# Point mutations in a minibinder designed against a bacterial acylphosphatase

The target was a bacterial acylphosphatase, a small enzyme that hydrolyses acyl phosphates. Its binding site comprised one face of a helix and the neighbouring loops, and the binder was a helical protein of 85 residues.

Target sequence: MGEQSFVVRVWGLVQGVGFRYFTRERALQLGLRGHAYNLEDGSVEILICGPEQSVQMMLGWLERGPRTAEVTRMEYEVAPPPKGSGFHTN

Starting binder sequence: DFFERVFKKDPEFKEIYFGFLKIARRIEKVKLSKKDEKLFDEIRKIFKELNKKKKEPSKKIKKKIKKKLKKLDKIVEKKEKELNQ

In silico complex, binder last:
Amino acid sequence: MGEQSFVVRVWGLVQGVGFRYFTRERALQLGLRGHAYNLEDGSVEILICGPEQSVQMMLGWLERGPRTAEVTRMEYEVAPPPKGSGFHTN
Amino acid sequence: DFFERVFKKDPEFKEIYFGFLKIARRIEKVKLSKKDEKLFDEIRKIFKELNKKKKEPSKKIKKKIKKKLKKLDKIVEKKEKELNQ
């Protein structure tokens, strides 16, 4: 069973617009664990971990984001899986 | 997080904010006119500016958002009924 874990960073209109809320909702729907954290520079850090297909679907979704957000730049790389369960926001 | 701090002392603002997010989810299922998209963007920009400037919403700002949300809610409800016909 292939599990993938990525840390993703998104820039744009991504804070104060419900991005973390909808990201958590989508991640839980896909059975993913991790987090979505607002960073001080205005970007959001997302850690996603779970089945390969679900992670790939989530990466695709994150490029666009929810209707309330505007993602202008996204970067991701392989990351250690989260230590706990669930999907958390700061 | 700034908004979470504000939510603790301003439950009205919390209700307004999450009300907006619920409407945004409904909007994904319908098609809005250009005029109605502008209304959605106006609300979104108010939240963006409050968060960017770490500014607690005044009573006047909350009233402004609520009025716009009420109008948007009626628009979305009408579009949802059209899909069910």
């Amino acid at each position: 069973m292939g599990e993938q874990s990525f840390v993703v960073r998104v820039w744009g209109l991504v804070q104060g617009v419900g991005f973390r809320y909808f990201t958590r909702e989508r991640a839980l729907q896909l059975g993913l664990r991790g987090h979505a954290y607002n960073l001080e520079d205005g970007s959001v850090e997302i850690l996603i971990c779970g089945p390969e297909q679900s992670v790939q679907m989530m990466l695709g979704w994150l490029e666009r984001g929810p209707r309330t957000a505007e993602v202008t730049r996204m970067e991701y790389e392989v990351a250690p899986p989260p230590k706990g369960s669930g999907f958390h926001t700061n | 997080d700034f908004f979470e701090r504000v939510f603790k002392k301003d439950p009205e603002f919390k209700e307004i904010y999450f009300g907006f997010l619920k409407i945004a989810r409904r909007i994904e299922k319908v098609k809005l006119s250009k005029k109605d998209e502008k209304l959605f963007d106006e609300i979104r920009k108010i939240f963006k500016e409050l968060n960017k400037k770490k500014k607690e919403p005044s009573k006047k700002i909350k009233k402004k958002i609520k009025k716009k949300l009420k109008k948007l809610d009626k628009i979305v409800e009408k579009k949802e009924k059209e899909l069910n016909q």

All structures and outcomes described here were computed, and none was tested experimentally. Each mutant was compared with the parent sequence, meaning the best design at that point, and its mutation was retained only where stated.

## Helix 1 and the contacts around target Arg67 and Thr68

E4Q removed the charge of binder Glu4, in helix 1, which grazed target Thr89 and Asn90. Predicted binding was, tentatively, unchanged. Gln4 made no lasting contact with the target, suggesting that this position contributed little.

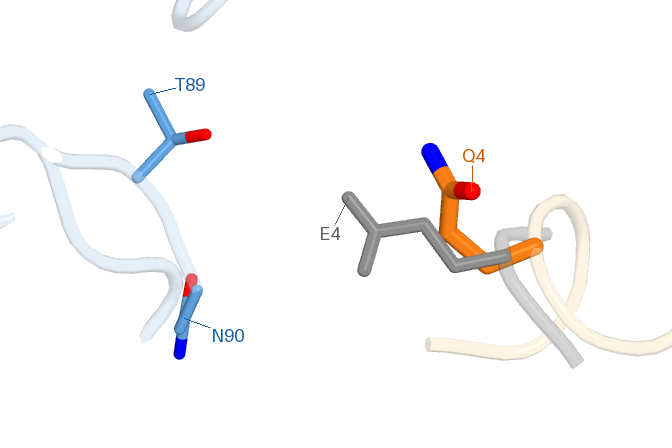
E4Q beside target Thr89 and Asn90, with the old side chain in gray, the new one in orange and target residues in blue. The close-ups each come from a single predicted structure, whose polar contacts are dashed; the text follows the consensus of the predictions, so the two can differ.

F40L replaced binder Phe40, in helix 3, which lay against target Arg67 and Thr68. According to the prediction, the mutant was worse at holding the target. It could not be placed with confidence, perhaps because the smaller leucine did not fill the ring's space in this parent sequence.

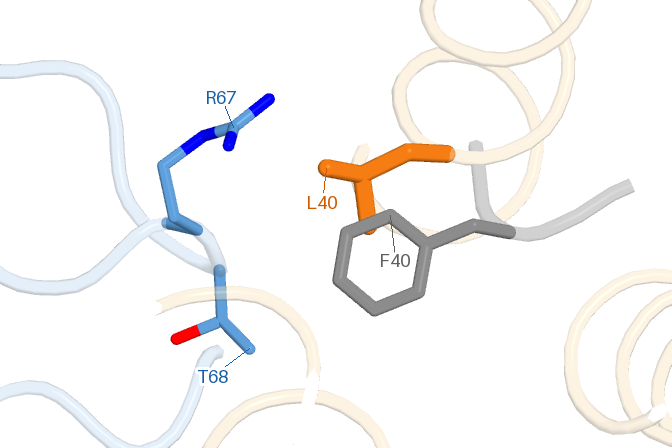
F40L with target Arg67 and Thr68.

A24G removed the methyl group of binder Ala24, in helix 2, which lightly touched target Phe22 and Thr68. The mutation probably enhanced modelled recognition of the target by a large margin, and the mutant became the parent sequence. Gly24 grazed target Arg67 and Thr68, and binder Phe20 gained packing against target Val17. Hydrogen bonds from binder Arg25 to target Tyr21 and from binder Arg44 to the target Thr68 backbone were lost. Glycine usually destabilizes a helix, but here it may have let the helix settle closer to the target.

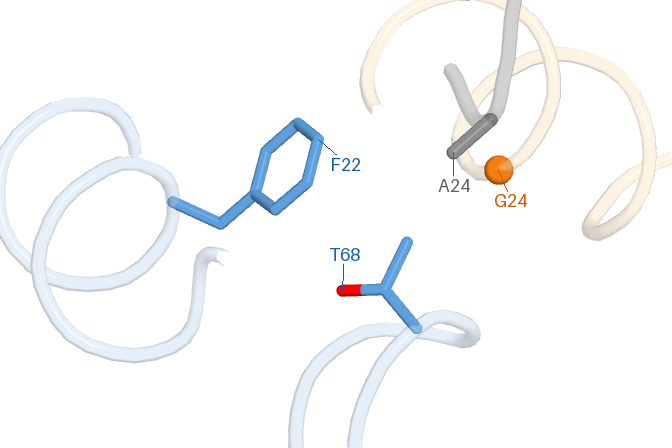
A24G with target Phe22 and Thr68.

E28L altered binder Glu28, in helix 2, which rested against target Arg67 and hydrogen-bonded to its backbone. It seemed to leave predicted affinity far lower. Leu28 kept the packing but could not form the hydrogen bond, and it also lacked a negative charge to complement the arginine. Either loss may have contributed.

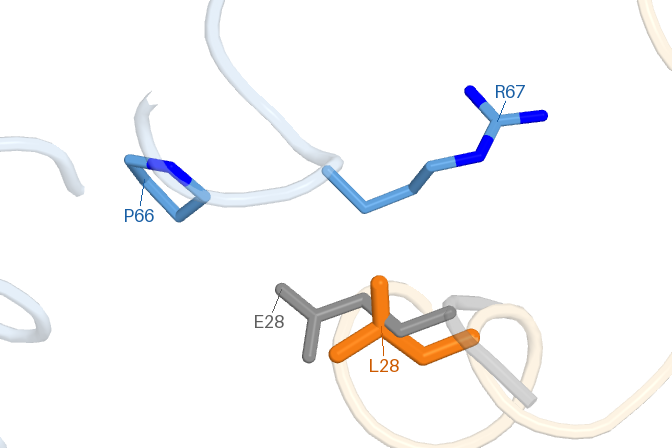
E28L with target Pro66 and Arg67.

## The surface facing target Leu13 to Gly18

K48A shortened binder Lys48, in helix 3, which packed against target Leu13. Predicted binding was much improved, and this mutant, carrying A24G and K48A, became the parent sequence. Ala48 only brushed target Leu13, Gln15, Gly16 and Val17, while binder Arg44 lost its packing against target Thr68. New contacts did not explain the gain, but a small, helix-favoring residue may have suited this uncharged loop better than a long, charged one.

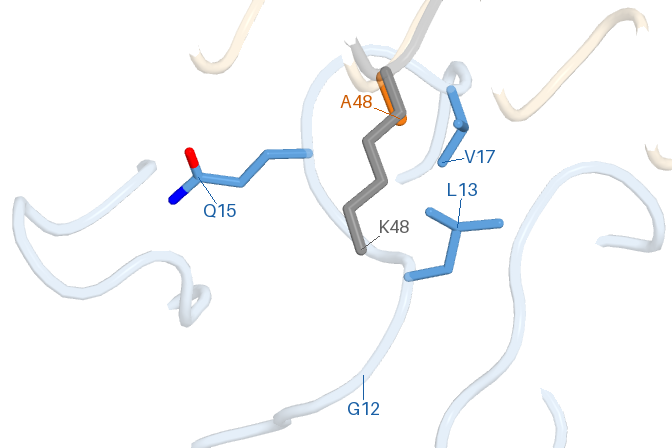
K48A with target Gly12, Leu13, Gln15 and Val17.

F47R put a charge in place of binder Phe47, in helix 3, which made only slight contact with target Gly16. The prediction made this mutant far worse at holding the target, and it had no reliable bound arrangement. The ring may have supported the binder's own fold, or arginine may have been too polar for the space beside the loop.

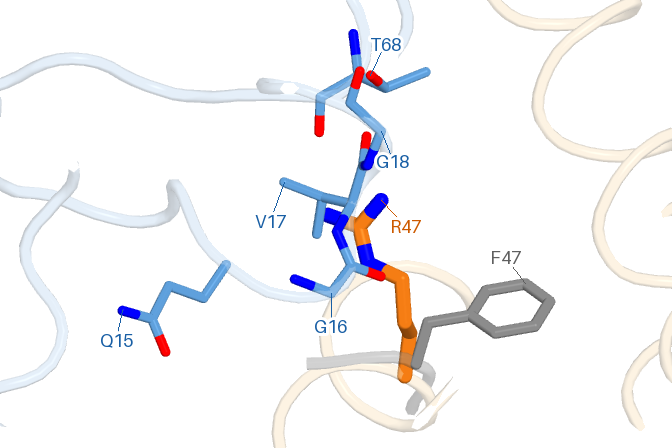
F47R superimposed on the parent's pose, with target Gln15, Gly16, Val17, Gly18 and Thr68.

Y17F removed the hydroxyl of binder Tyr17, in helix 2, which hydrogen-bonded to the backbone of target Gly18. Per the model, recognition probably remained intact. Phe17 lay against target Gly16 and Val17, so nonpolar contact may have offset the missing bond.

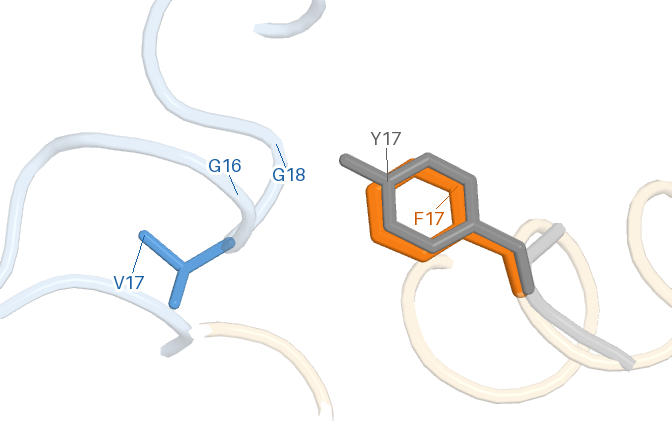
Y17F with target Gly16, Val17 and Gly18.

## The N terminus, helix 3 and the adjoining loop

D1E lengthened binder Asp1, which formed a salt bridge with target Arg20. It seemed to leave predicted affinity where it was. Glu1 lacked the bridge and instead made a hydrogen bond between its backbone and that of target Asn90. A flexible terminus could plausibly accommodate either arrangement.

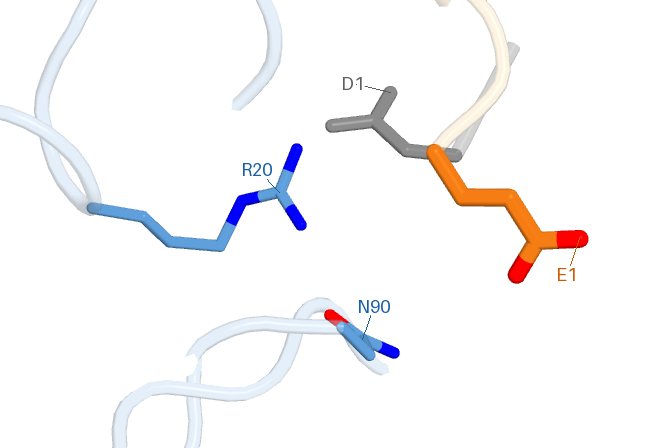
D1E with target Arg20 and Asn90.

R44N replaced binder Arg44, in helix 3. The arginine packed against target Leu13, hydrogen-bonded to the backbone of target Arg67 and Ala69, and formed a salt bridge with target Glu70. Predicted binding was sharply reduced, and the mutant's position on the target was uncertain. Asparagine, short and neutral, probably could not bridge the two target loops as arginine had.

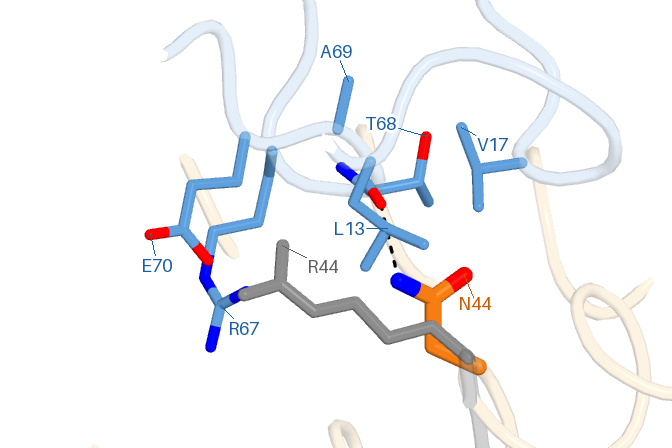
R44N with target Leu13, Val17, Arg67, Thr68, Ala69 and Glu70.

K55E reversed the charge of binder Lys55, a loop residue without persistent target contacts. According to the prediction, the mutant was no better or worse at holding the target. Glu55 also stayed clear of the target, which probably explained the tolerance.

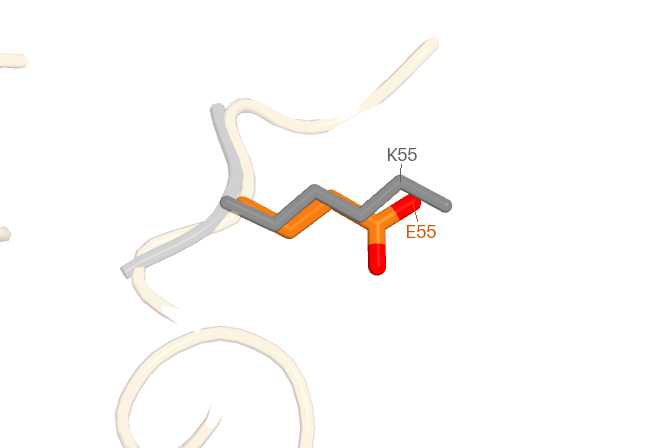
K55E, with no target residue close enough to be drawn.

F40L was introduced again, now alongside A24G and K48A, with binder Phe40 still lying against target Arg67 and Thr68. Per the model, it probably enhanced recognition, and the mutant became the parent sequence. Leu40 packed against target Arg67 alone, while binder Leu21 gained contact with target Thr68, and binder Arg44 with target Thr68 and Ala69. Binder Phe20 left target Val17, binder Glu28 lost its hydrogen bond to the target Arg67 backbone, and binder Arg44 lost its salt bridge to target Glu70. Neither polar link was therefore indispensable in this setting.

The earlier mutations may have shifted the helices so that leucine now fitted better than phenylalanine, although their separate roles in this reversal were not tested.

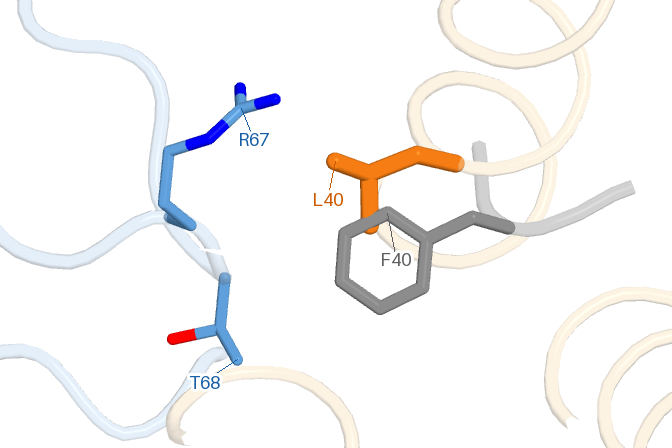
F40L in the A24G/K48A background, with target Arg67 and Thr68.

## Helices 1 and 2 against the target helix and loops

G24I placed a branched side chain at binder Gly24, which grazed target Arg67 and Thr68. It seemed to leave predicted affinity much lower. Ile24 packed against target Phe22 and Thr68. Hydrogen bonds formed between binder Arg25 and target Tyr21 and between binder Ile27 and target Arg67, the latter involving backbone, and the salt bridge from binder Arg44 to target Glu70 returned. However, binder Leu21 lost target Thr68, and binder Leu40 lost target Arg67. The added bulk may have wedged the surfaces apart at a cost these polar gains could not repay.

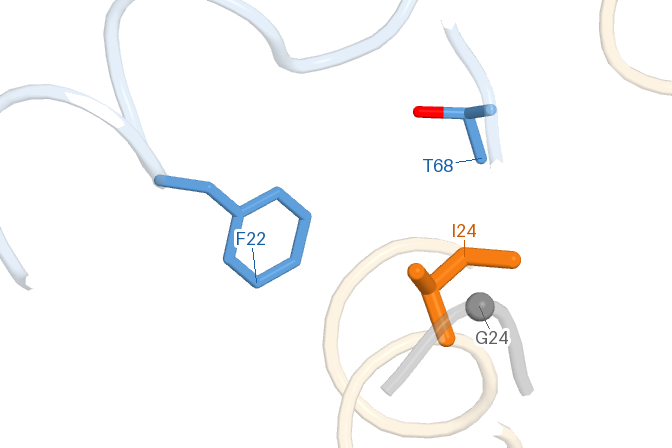
G24I with target Phe22 and Thr68.

F3S removed the ring of binder Phe3, in helix 1, which rested on target Gly16. Predicted binding was, tentatively, unchanged. Ser3 made no stable target contact, but binder Phe2 moved against target Gly16, and binder Asp1 hydrogen-bonded to the backbone of target Gly16 and Gly18. The N terminus appeared to compensate by rearranging.

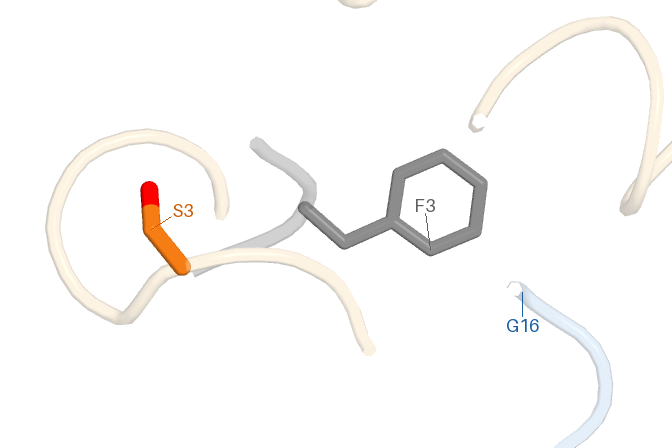
F3S with target Gly16.

Y17F was repeated in the parent sequence containing Leu40, where binder Tyr17 still hydrogen-bonded to the target Gly18 backbone. The prediction again made the mutant no better or worse at holding the target. Phe17 packed against target Gly16 and Val17 as before, suggesting that the hydroxyl was dispensable in both backgrounds.

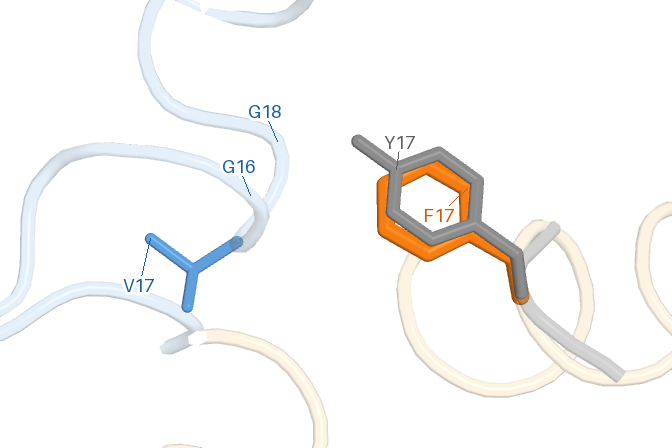
Y17F in the Leu40 background, with target Gly16, Val17 and Gly18.

I27M exchanged binder Ile27, in helix 2, which lay against target Arg67, for an unbranched residue. Per the model, recognition was probably preserved. Met27 kept the contact, and either nonpolar side chain could presumably cover the aliphatic part of the arginine.

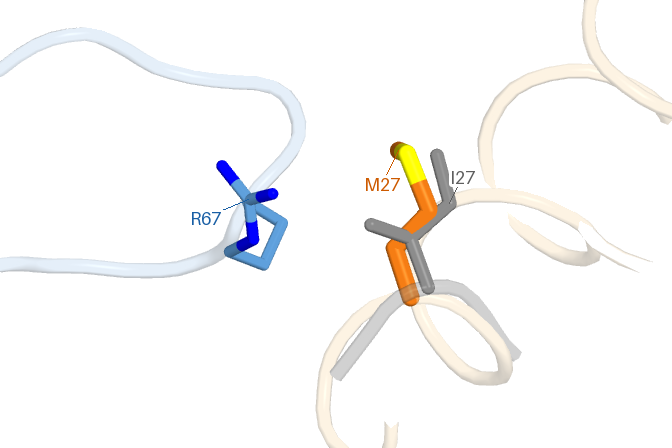
I27M with target Arg67.

G24A restored the original methyl group at binder Gly24, which lightly touched target Arg67 and Thr68. It seemed to leave predicted affinity far lower. Ala24 packed against target Phe22 and binder Ala48 against target Leu13, while binder Glu28 regained its hydrogen bond to the target Arg67 backbone and binder Arg44 its salt bridge to target Glu70. Binder Leu21 again lost target Thr68, and binder Arg44 lost its packing against target Ala69. As with isoleucine, the result suggested that this position had too little room for a side chain.

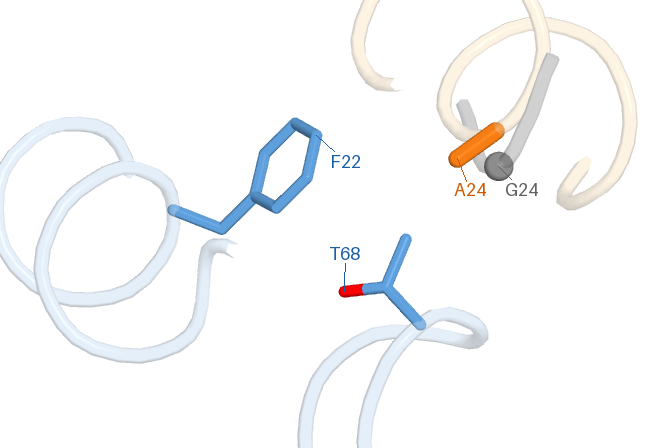
G24A with target Phe22 and Thr68.

## The resulting interface

The best design carried A24G, F40L and K48A. It was predicted to bind far better than the starting design, and its interface was modelled with confidence.

Final binder sequence: DFFERVFKKDPEFKEIYFGFLKIGRRIEKVKLSKKDEKLLDEIRKIFAELNKKKKEPSKKIKKKIKKKLKKLDKIVEKKEKELNQ

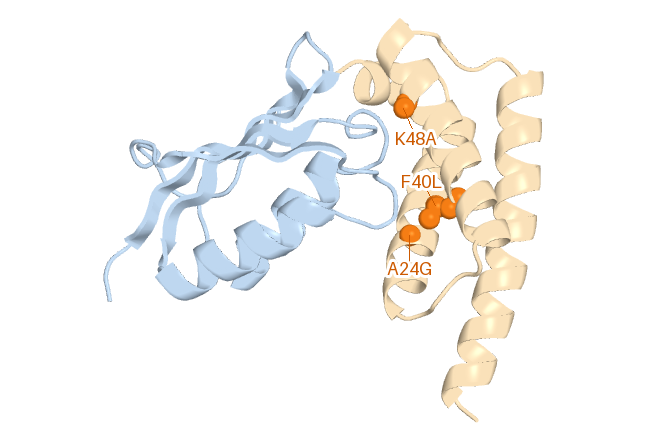
The final complex, with the target in pale blue, the binder in pale orange and side chains that differ from the start as orange spheres.

The predictions favored a close fit by binder helices 2 and 3, with glycine at position 24, alanine rather than lysine at 48, and phenylalanine rather than arginine at 47. Binder Arg44 supplied the length and hydrogen-bond donors to reach both target Leu13 and the loop from Arg67 to Glu70. Target Arg67 was met by a nonpolar residue at binder position 27, glutamate at 28 and leucine at 40, the last favored only once Gly24 and Ala48 were present.

Other modelled contacts were not tested by mutation. Binder Phe18, Phe20 and Leu21 together covered target Gly18, Tyr21, Phe22 and Thr68, while binder Arg25 and Glu37 formed salt bridges with target Glu25 and Arg67, respectively. Binder positions 1, 3, 4, 17 and 55 tolerated the substitutions tried.

The predictions argued against a side chain at binder position 24, a short neutral residue at 44, a positive charge at 47 or 48, and a hydrophobic replacement for Glu28. Overall, they favored snug packing around target Thr68, even at the expense of an individual hydrogen bond or salt bridge.